Antibody mutations against an FeS cluster biogenesis domain

The target is an FeS cluster biogenesis domain-containing protein from Chloroflexota. Its site combines a largely nonpolar loop, a helical stretch, and neighbouring strands and loops.

Target sequence: MKISDKAKQELLKIRTDRLKDPTKTLKIVTFPLWQGEGDFGIVIQEKFDTDVIIKDENGSELLSVDAHISETVEKAALDFIVVNNMPSFKIDIY

Starting antibody Fv: VH: QVQLQESGPGLVKPSETLSLTCTVSGFSSSFYTDHWVRQAPGKGLEWLGVIKNDTNPKYNTPFTSRLTISVDTSKNQFSLKLSSVTAADTAVYYCARFDSQYDFHWGQGTLVTVSS VL: EIVLTQSPDFQSVTPKEKVTITCRASQSVGLVLHWYQQKPDQSPKLLIKHTSASDSGIPSRFSGSGSGTDFTLTINSLEAEDAATYYCQQAWKPTVTFGQGTKLEIK

Computed backbone of the complex, before any changes:
């Protein structure tokens, strides 16, 4: 997965500000667990030992993904954009 | 250990409302979505819709005008109402809970017959 | 809106043979395609999730492959208990849809 510098900064901020429960993490999910716009979303959800961990250059965890969808996510790109003054993550598959 | 059980009338008259409730037990996660699926006799599976506790339900396109899915979290239940039924709505109705590991937990199904 | 078309609708098969069932999507679903087995008077049972990942406890003779619009369920060395109806299912968005089903029957 290619992750923009803006997206990395925002993920780390969310992890610091919102991710207090050590049994939870930021996860990439698909429908029906994601019901917003786009094929993928980022939610706070349960950790599993089988999760695939996506890290930054320093080895810090950014995201996790269920092993079952990791191949699809590997081909994706993640950005952080502002649309109509609404900041959001955008995930595209290539 | 996870159990889903459909309940409700097995016979519904044409033009009336089909109403079913699913009771869930043995499920310990807060991360799930609740679904209704039906199967007409001798036919394939047809997804009706989904509800997540804190969002509006999403319905399969043919059902958007007739279908209501709702939740009673205090009873660990979710419900289906299908209005203006016809004989074409005769089916086995399944409730199902989709978990954070992408697995469905299915009820055993209940036959609902639409007949005069 | 996504239509899943399975092939064949029905197949009579001999035990120990290899069986291939195909599922074609009207639009790309990436890898978010699942396979279910349903025996008479039973709830559907998940076999394969996300194209190729076997669910817990599923016999190794079941495998899945594909991507985009074209997907395959393979049963290597069919057993008698594999007589059932098989469904592909997508959940990419915004709805869940199932294929029309493939019924396997033992000769």
């Amino acid at each position: 997965m290619k992750i923009s510098d803006k997206a990395k900064q925002e993920l780390l901020k969310i992890r610091t500000d919102r991710l207090k429960d050590p049994t939870k993490t930021l996860k990439i999910v698909t429908f029906p667990l994601w019901q917003g716009e786009g094929d993928f979303g980022i939610v706070i959800q349960e950790k599993f030992d089988t999760d695939v961990i996506i890290k930054d250059e320093n080895g810090s965890e950014l995201l996790s993904v269920d092993a079952h969808i990791s191949e699809t996510v590997e081909k994706a790109a993640l950005d952080f954009i502002v649309v109509n003054n609404m900041p959001s993550f955008k995930i595209d598959i290539y | 250990q996870v159990q889903l059980q459909e309940s409700g009338p097995g016979l519904v008259k044409p033009s009336e409302t089909l109403s079913l409730t699913c009771t869930v037990s043995g499920f310990s996660s807060s991360f799930y979505t609740d679904h209704w699926v039906r199967q007409a006799p001798g036919k394939g599976l047809e997804w009706l819709g989904v509800i997540k506790n804190d969002t509006n339900p999403k319905y399969n396109t043919p059902f958007t005008s007739r279908l209501t899915i709702s939740v009673d979290t205090s009873k660990n239940q979710f419900s289906l109402k299908l209005s203006s039924v016809t004989a074409a709505d005769t089916a086995v109705y399944y409730c199902a809970r989709f978990d954070s590991q992408y697995d469905f937990h299915w009820g055993q199904g209940t036959l609902v017959t639409v007949s005069s | 809106e996504i239509v899943l078309t399975q092939s064949p609708d029905f197949q009579s098969v001999t035990p120990k043979e290899k069986v291939t069932i195909t599922c074609r999507a009207s639009q790309s679903v990436g890898l978010v395609l699942h396979w279910y087995q349903q025996k008479p008077d039973q709830s559907p049972k998940l076999l394969i999730k996300h194209t190729s990942a076997s669910d817990s406890g599923i016999p190794s003779r079941f495998s899945g492959s594909g991507s985009g619009t074209d997907f395959t369920l393979t049963i290597n060395s069919l057993e008698a208990e594999d007589a059932a109806t098989y469904y592909c299912q997508q959940a990419w968005k915004p709805t869940v849809t199932f294929g029309q089903g493939t019924k396997l029957e033992i000769k």

The loop presents Thr30, Phe31, Pro32 and Leu33, and the helical stretch presents His68, Ile69, Glu71, Thr72 and Lys75. Target residues have no prefix, while H: and L: mark the antibody's heavy and light chains, each numbered sequentially. All structures and effects here come from comparing computer predictions, not from measurements.

How is predicted binding affected by H:serine 100 to glycine with H:glutamine 101 to leucine?

Result: Very negatively, so the starting design remains the current lead. In CDR-H3, H:Gln101 rests against Phe48, while H:Ser100 only grazes the target. The mutant cannot be placed with confidence, so its contacts are unknown and neither mutation can be singled out.

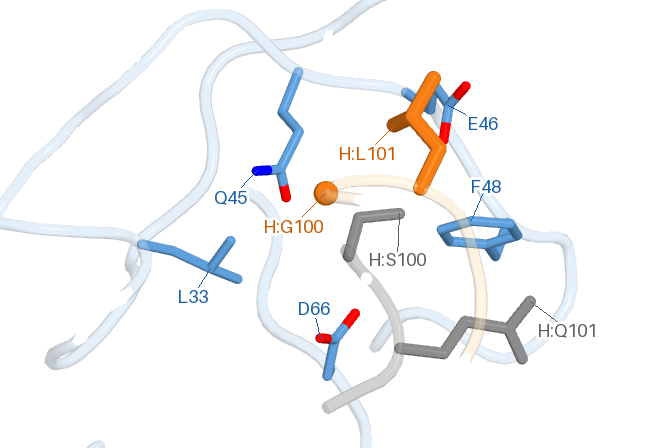
H:serine 100 to glycine and H:glutamine 101 to leucine are overlaid on the earlier pose near Gln45, Glu46 and Phe48, with old side chains gray, new ones orange and target residues blue. The close-ups each come from a single predicted structure, whose polar contacts are dashed; a bond that most other predictions lack is treated as absent in the text.

Where does the mutant with H:phenylalanine 98 to glutamate and L:glycine 30 to histidine stand in predicted binding?

Result: Ahead of the current lead, which it replaces. L:Gly30 in CDR-L1 has no lasting contact, whereas L:His30 hydrogen-bonds to Asp39 and lies against Ile93. In CDR-H3, H:Glu98 keeps the phenylalanine's contact with Pro32 but loses Leu33. The histidine's added reach may outweigh that loss, though this pair alone cannot show it.

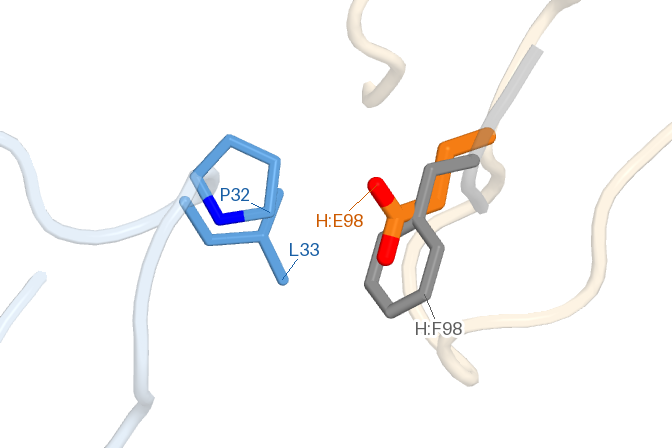
H:phenylalanine 98 to glutamate is shown beside Pro32 and Leu33.

What do H:serine 29 to threonine and H:serine 100 to aspartate do to predicted affinity?

Result: They lower it sharply and are dropped. In the current lead, both serines, in CDR-H1 and CDR-H3, hydrogen-bond to Glu46, and neither replacement does. The aspartate also brings negative charge near Glu46 and Asp66, so repulsion may add to the cost.

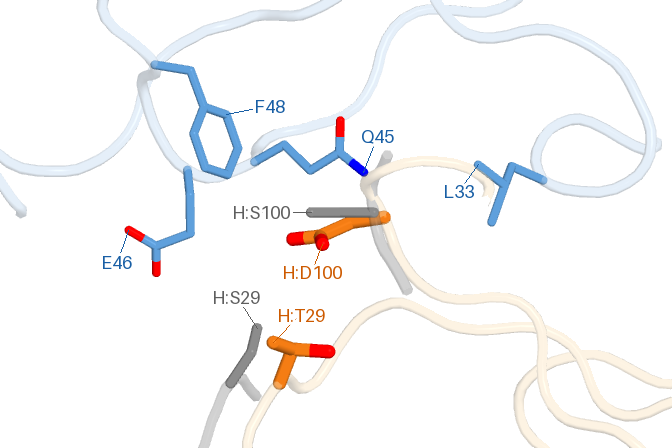
H:serine 29 to threonine and H:serine 100 to aspartate are shown with Gln45, Glu46 and Phe48.

How does modelled binding respond to H:glutamate 98 to phenylalanine?

Result: Positively, and this mutant becomes the current lead. The restored ring covers Leu33 as well as Pro32, a nonpolar patch that probably suits it better than a carboxylate. H:Phe31 in CDR-H1 also trades Lys24 and Glu46 for Val29, Leu33 and Val43. Only L:His30 now differs from the start, so it accounts for the advantage over that design.

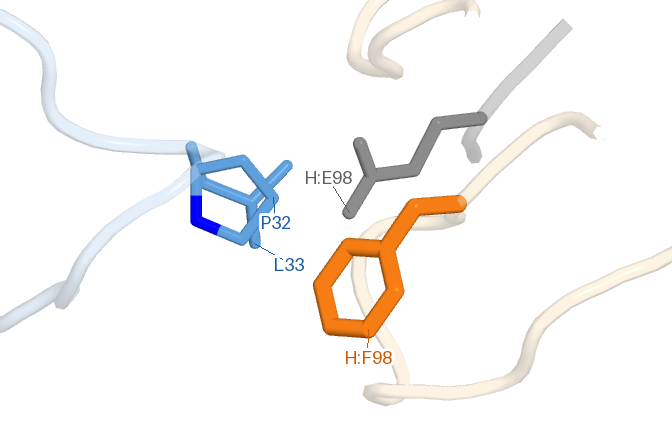
H:glutamate 98 to phenylalanine is shown beside Pro32 and Leu33.

Where do L:lysine 49 to leucine and L:alanine 91 to methionine put the antibody in computed binding?

Result: Ahead of the current lead, and both are carried forward. In CDR-L3, L:Ala91 hardly reaches Phe31, but the longer, nonpolar methionine fits against both Phe31 and Pro32. Framework position L:49 contacts His68 with either side chain, and H:Gln101 gains a backbone hydrogen bond to His68. Fuller coverage of the loop is a plausible reason, but either mutation could contribute.

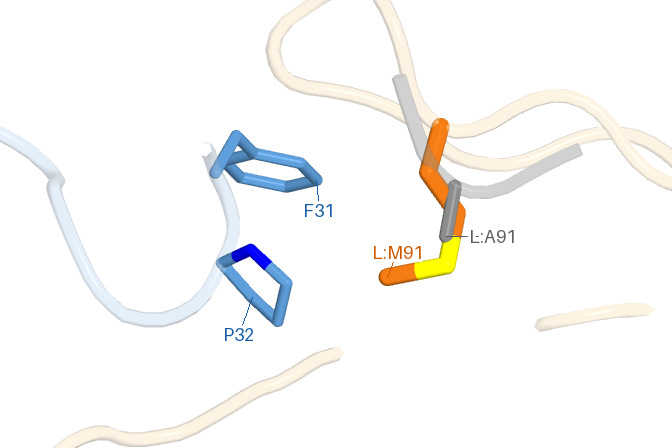
L:alanine 91 to methionine is shown with Phe31 and Pro32.

What does L:tryptophan 92 to asparagine do to expected affinity?

Result: It lowers it greatly, so the tryptophan stays. Its broad ring in CDR-L3 spans Asp39, Phe40 and Ile93, while asparagine merely brushes Asp39. A small polar side chain apparently cannot cover this mostly hydrophobic patch.

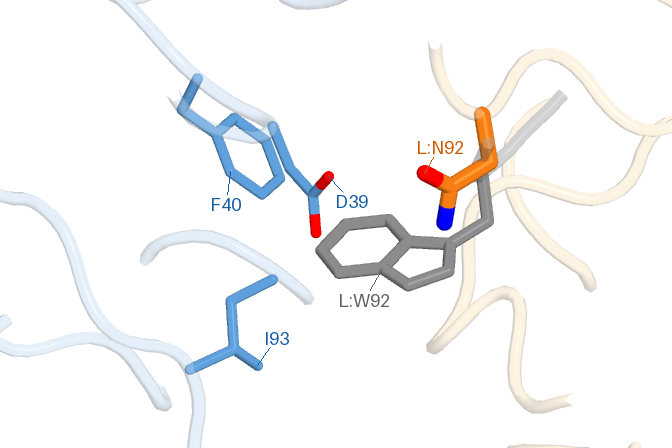
L:tryptophan 92 to asparagine is shown with Asp39, Phe40 and Ile93.

How is predicted binding affected by H:tyrosine 32 to isoleucine with H:threonine 55 to serine?

Result: Negatively, and neither is kept. Position H:32 in CDR-H1 skims Leu33 before and after, and H:55 in CDR-H2 loses only a faint contact with Gln35. These small differences do not explain the decline.

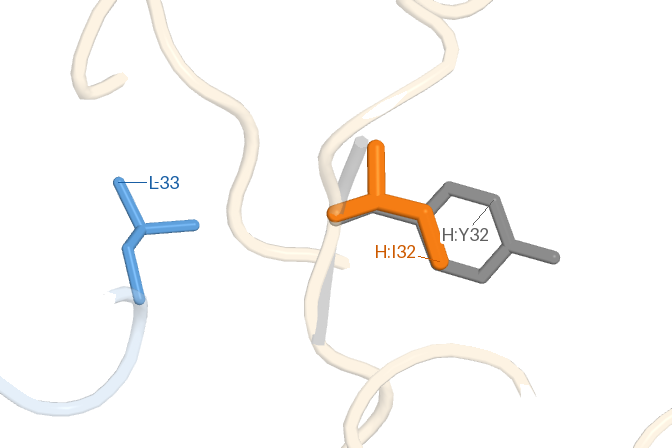
H:tyrosine 32 to isoleucine is shown near Leu33.

Where does the L:proline 94 to phenylalanine mutant stand in modelled binding?

Result: Far behind the current lead, so the proline stays. It sits at the fringe of Phe31, and the phenylalanine makes only glancing contact with Phe31 and Gly36 as the antibody shifts on the target. Proline may hold CDR-L3 in shape, or the larger ring may not fit the earlier pose.

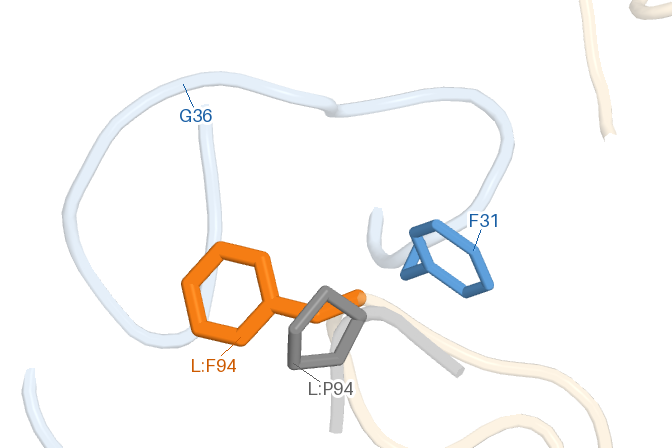
L:proline 94 to phenylalanine is shown near Phe31 and Gly36.

What do H:tyrosine 102 to leucine and L:leucine 31 to tyrosine do to computed affinity?

Result: They lower it steeply and are set aside. H:Tyr102 in CDR-H3 hydrogen-bonds to the side chain and backbone of Thr30 and contacts Leu33, Asp66, His68 and Ile69. L:Leu31 in CDR-L1 lies along Glu71, Thr72 and Lys75. The mutant has no reliable pose, so the cost could come from either site or both.

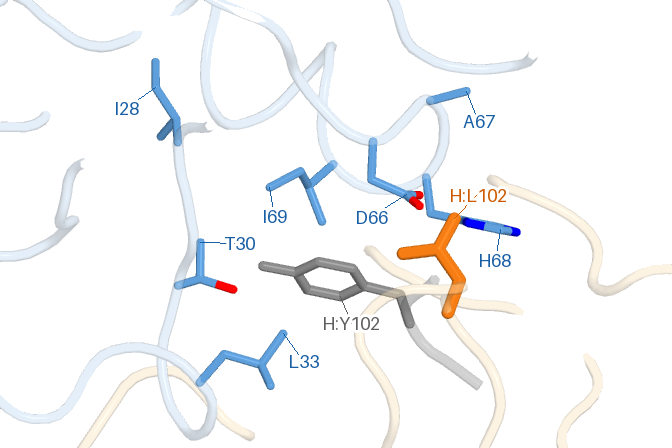
H:tyrosine 102 to leucine is overlaid on the earlier pose near Thr30, Leu33, Asp66, His68 and Ile69.

How does predicted binding respond to H:glutamine 101 to tyrosine with L:alanine 53 to threonine?

Result: Negatively, so the current lead holds. H:Tyr101 still meets Phe48 but lacks the glutamine's backbone hydrogen bond to His68. Position L:53 in CDR-L2 touches His68 either way. Nearby, H:Tyr102 loses its His68 contact and a hydrogen bond to Thr30, suggesting that extra bulk at one or both positions unsettles this region.

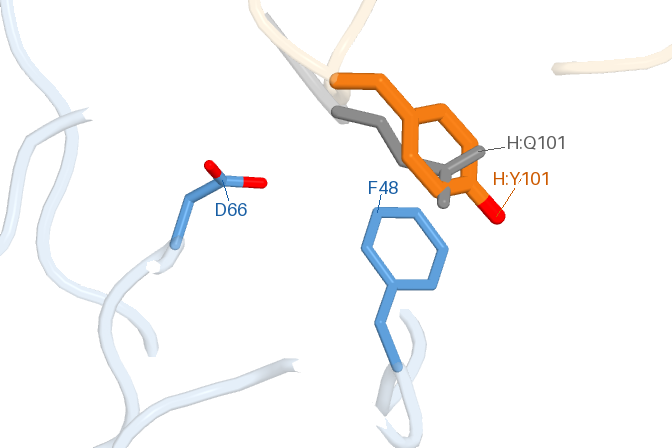
H:glutamine 101 to tyrosine is shown with Phe48 and Asp66.

Where does L:methionine 91 to glycine leave the antibody in expected binding?

Result: Far behind the current lead, which keeps its methionine. Glycine gives up Pro32 and scarcely reaches Phe31, and hydrogen bonds to Thr30, His68 and Glu71 disappear elsewhere. Together with the earlier alanine, this suggests that a long nonpolar side chain usefully fills the space, although glycine may also loosen CDR-L3.

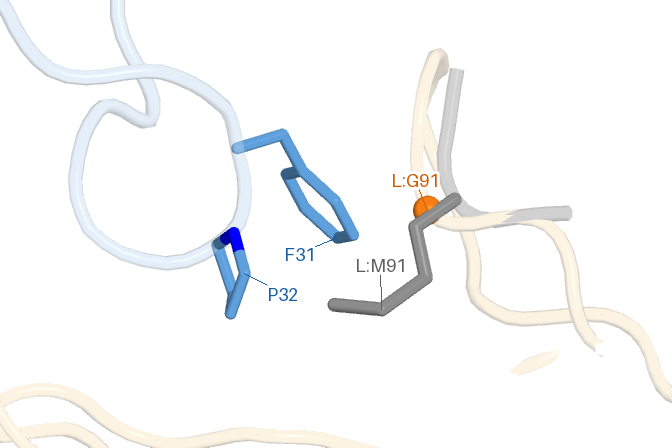
L:methionine 91 to glycine is shown with Phe31 and Pro32.

What do H:aspartate 99 to tyrosine and L:serine 52 to lysine do to predicted affinity?

Result: They lower it substantially, and neither is kept. In CDR-L2, the serine's hydrogen bond to Glu71 becomes a salt bridge from lysine. In CDR-H3, H:Asp99 only grazes Leu33, whereas H:Tyr99 meets Phe48 and forms a backbone hydrogen bond to Gln45. However, H:Gln101 loses Phe48 and His68, and H:Lys52 loses its hydrogen bond to the Leu33 backbone. The new contacts seem to come at the expense of more useful ones.

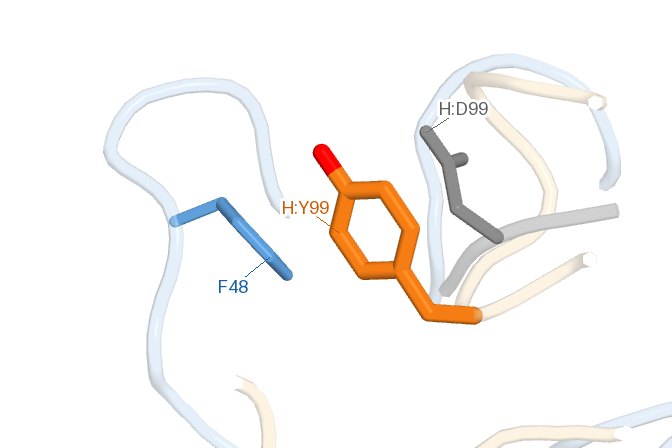
H:aspartate 99 to tyrosine is shown beside Phe48.

How is modelled binding affected by H:tyrosine 102 to glutamine?

Result: Hardly at all, and the current lead keeps its tyrosine. Glutamine retains His68 and Ile69 but gives up Leu33, Asp66 and the hydrogen bonds to Thr30. L:His50 in CDR-L2 may compensate by engaging His68, though it loses its hydrogen bond to Thr72. The Thr30 bonds therefore look dispensable, and their loss alone is unlikely to explain other mutants.

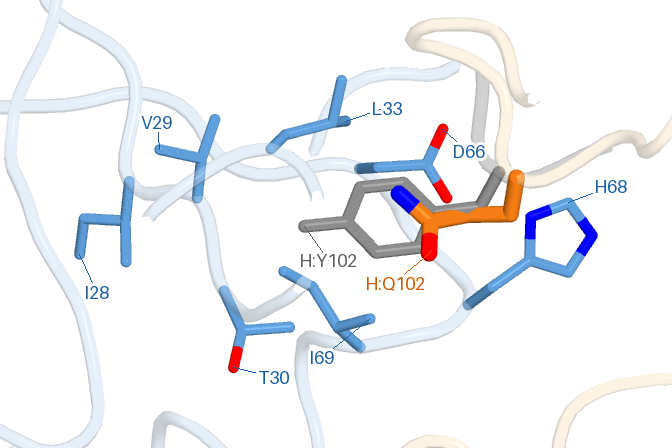
H:tyrosine 102 to glutamine is shown with Thr30, Leu33, Asp66, His68 and Ile69.

Where does the mutant with H:threonine 33 to leucine and L:lysine 93 to valine stand in predicted binding?

Result: Far behind the current lead, and it is discarded. H:Thr33 in CDR-H1 sits against Pro32 and Leu33, while L:Lys93 in CDR-L3 only skims Phe31. Leucine might crowd the target loop, but without a trustworthy pose or separate mutants the cause remains open.

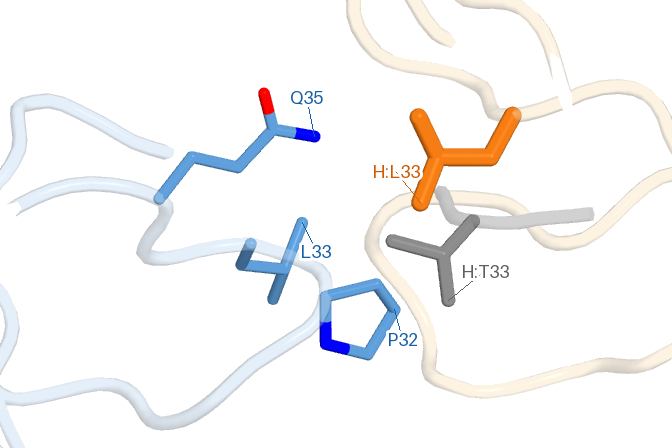
H:threonine 33 to leucine is shown with Pro32, Leu33 and Gln35.

What does L:valine 32 to aspartate do to computed affinity?

Result: It lowers it severely, so the valine stays. This CDR-L1 residue has marginal contact with Thr72, and aspartate makes no stable target contact. L:His50 also lets go of Thr72 and engages His68. A similar shift is tolerated with H:Gln102, so the likelier cost is a charge where valine supports local packing.

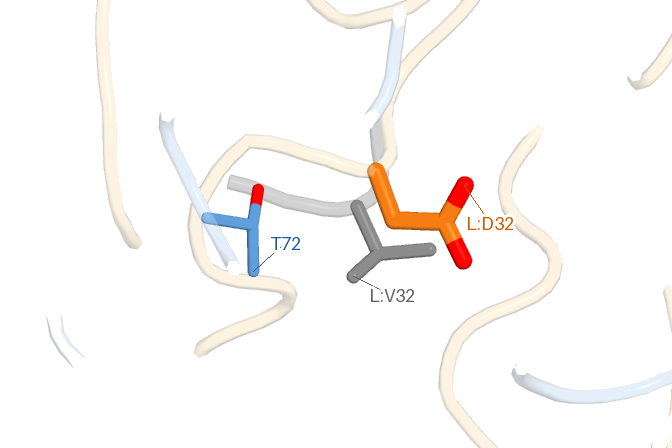
L:valine 32 to aspartate is shown near Thr72.

How is predicted binding affected by H:phenylalanine 98 to tyrosine?

Result: Negatively, and the phenylalanine stays. Both rings lie against Pro32 and Leu33, but in the mutant H:Tyr102 loses its hold on Thr30 and His68. As with glutamate at H:98, a polar group seems less suited to this nonpolar spot.

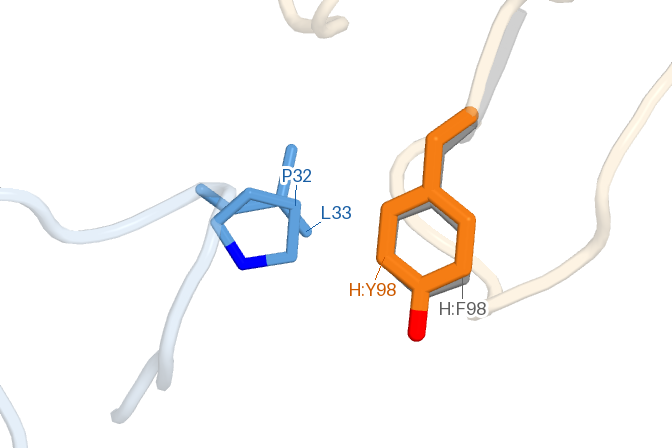
H:phenylalanine 98 to tyrosine is shown beside Pro32 and Leu33.

The best design overall carries L:glycine 30 to histidine, L:lysine 49 to leucine and L:alanine 91 to methionine. It is predicted to bind far better than the start, and its interface is modelled with confidence.

Final antibody Fv: VH: QVQLQESGPGLVKPSETLSLTCTVSGFSSSFYTDHWVRQAPGKGLEWLGVIKNDTNPKYNTPFTSRLTISVDTSKNQFSLKLSSVTAADTAVYYCARFDSQYDFHWGQGTLVTVSS VL: EIVLTQSPDFQSVTPKEKVTITCRASQSVHLVLHWYQQKPDQSPKLLILHTSASDSGIPSRFSGSGSGTDFTLTINSLEAEDAATYYCQQMWKPTVTFGQGTKLEIK

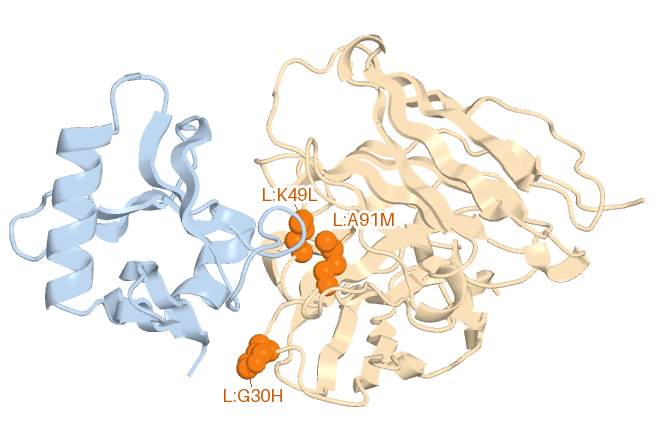
The final complex shows the target in pale blue and the antibody in pale orange, with side chains that differ from the start as orange spheres.

Against this target, the predictions favor nonpolar cover for the loop at Phe31, Pro32 and Leu33, with phenylalanine at H:98 and methionine at L:91, alongside H:Phe31 and the compact H:Thr33. They also favor a broad aromatic at L:92 over Phe40 and Ile93, and histidine rather than glycine at L:30 nearby. Along the helical stretch, the preferred design uses leucines at L:31 and L:49 and hydrogen bonds from L:His50, L:Ser52 and H:Gln101, though none of these is tested alone. Position H:102 accepts tyrosine or glutamine, both of which reach His68 and Ile69.

The predictions disfavor polar groups at H:98, small side chains at L:91 or L:92, aspartate at L:32 and phenylalanine in place of L:Pro94. Paired mutations also suggest caution with negative charge near Glu46 and added bulk at H:33, H:99 or H:101.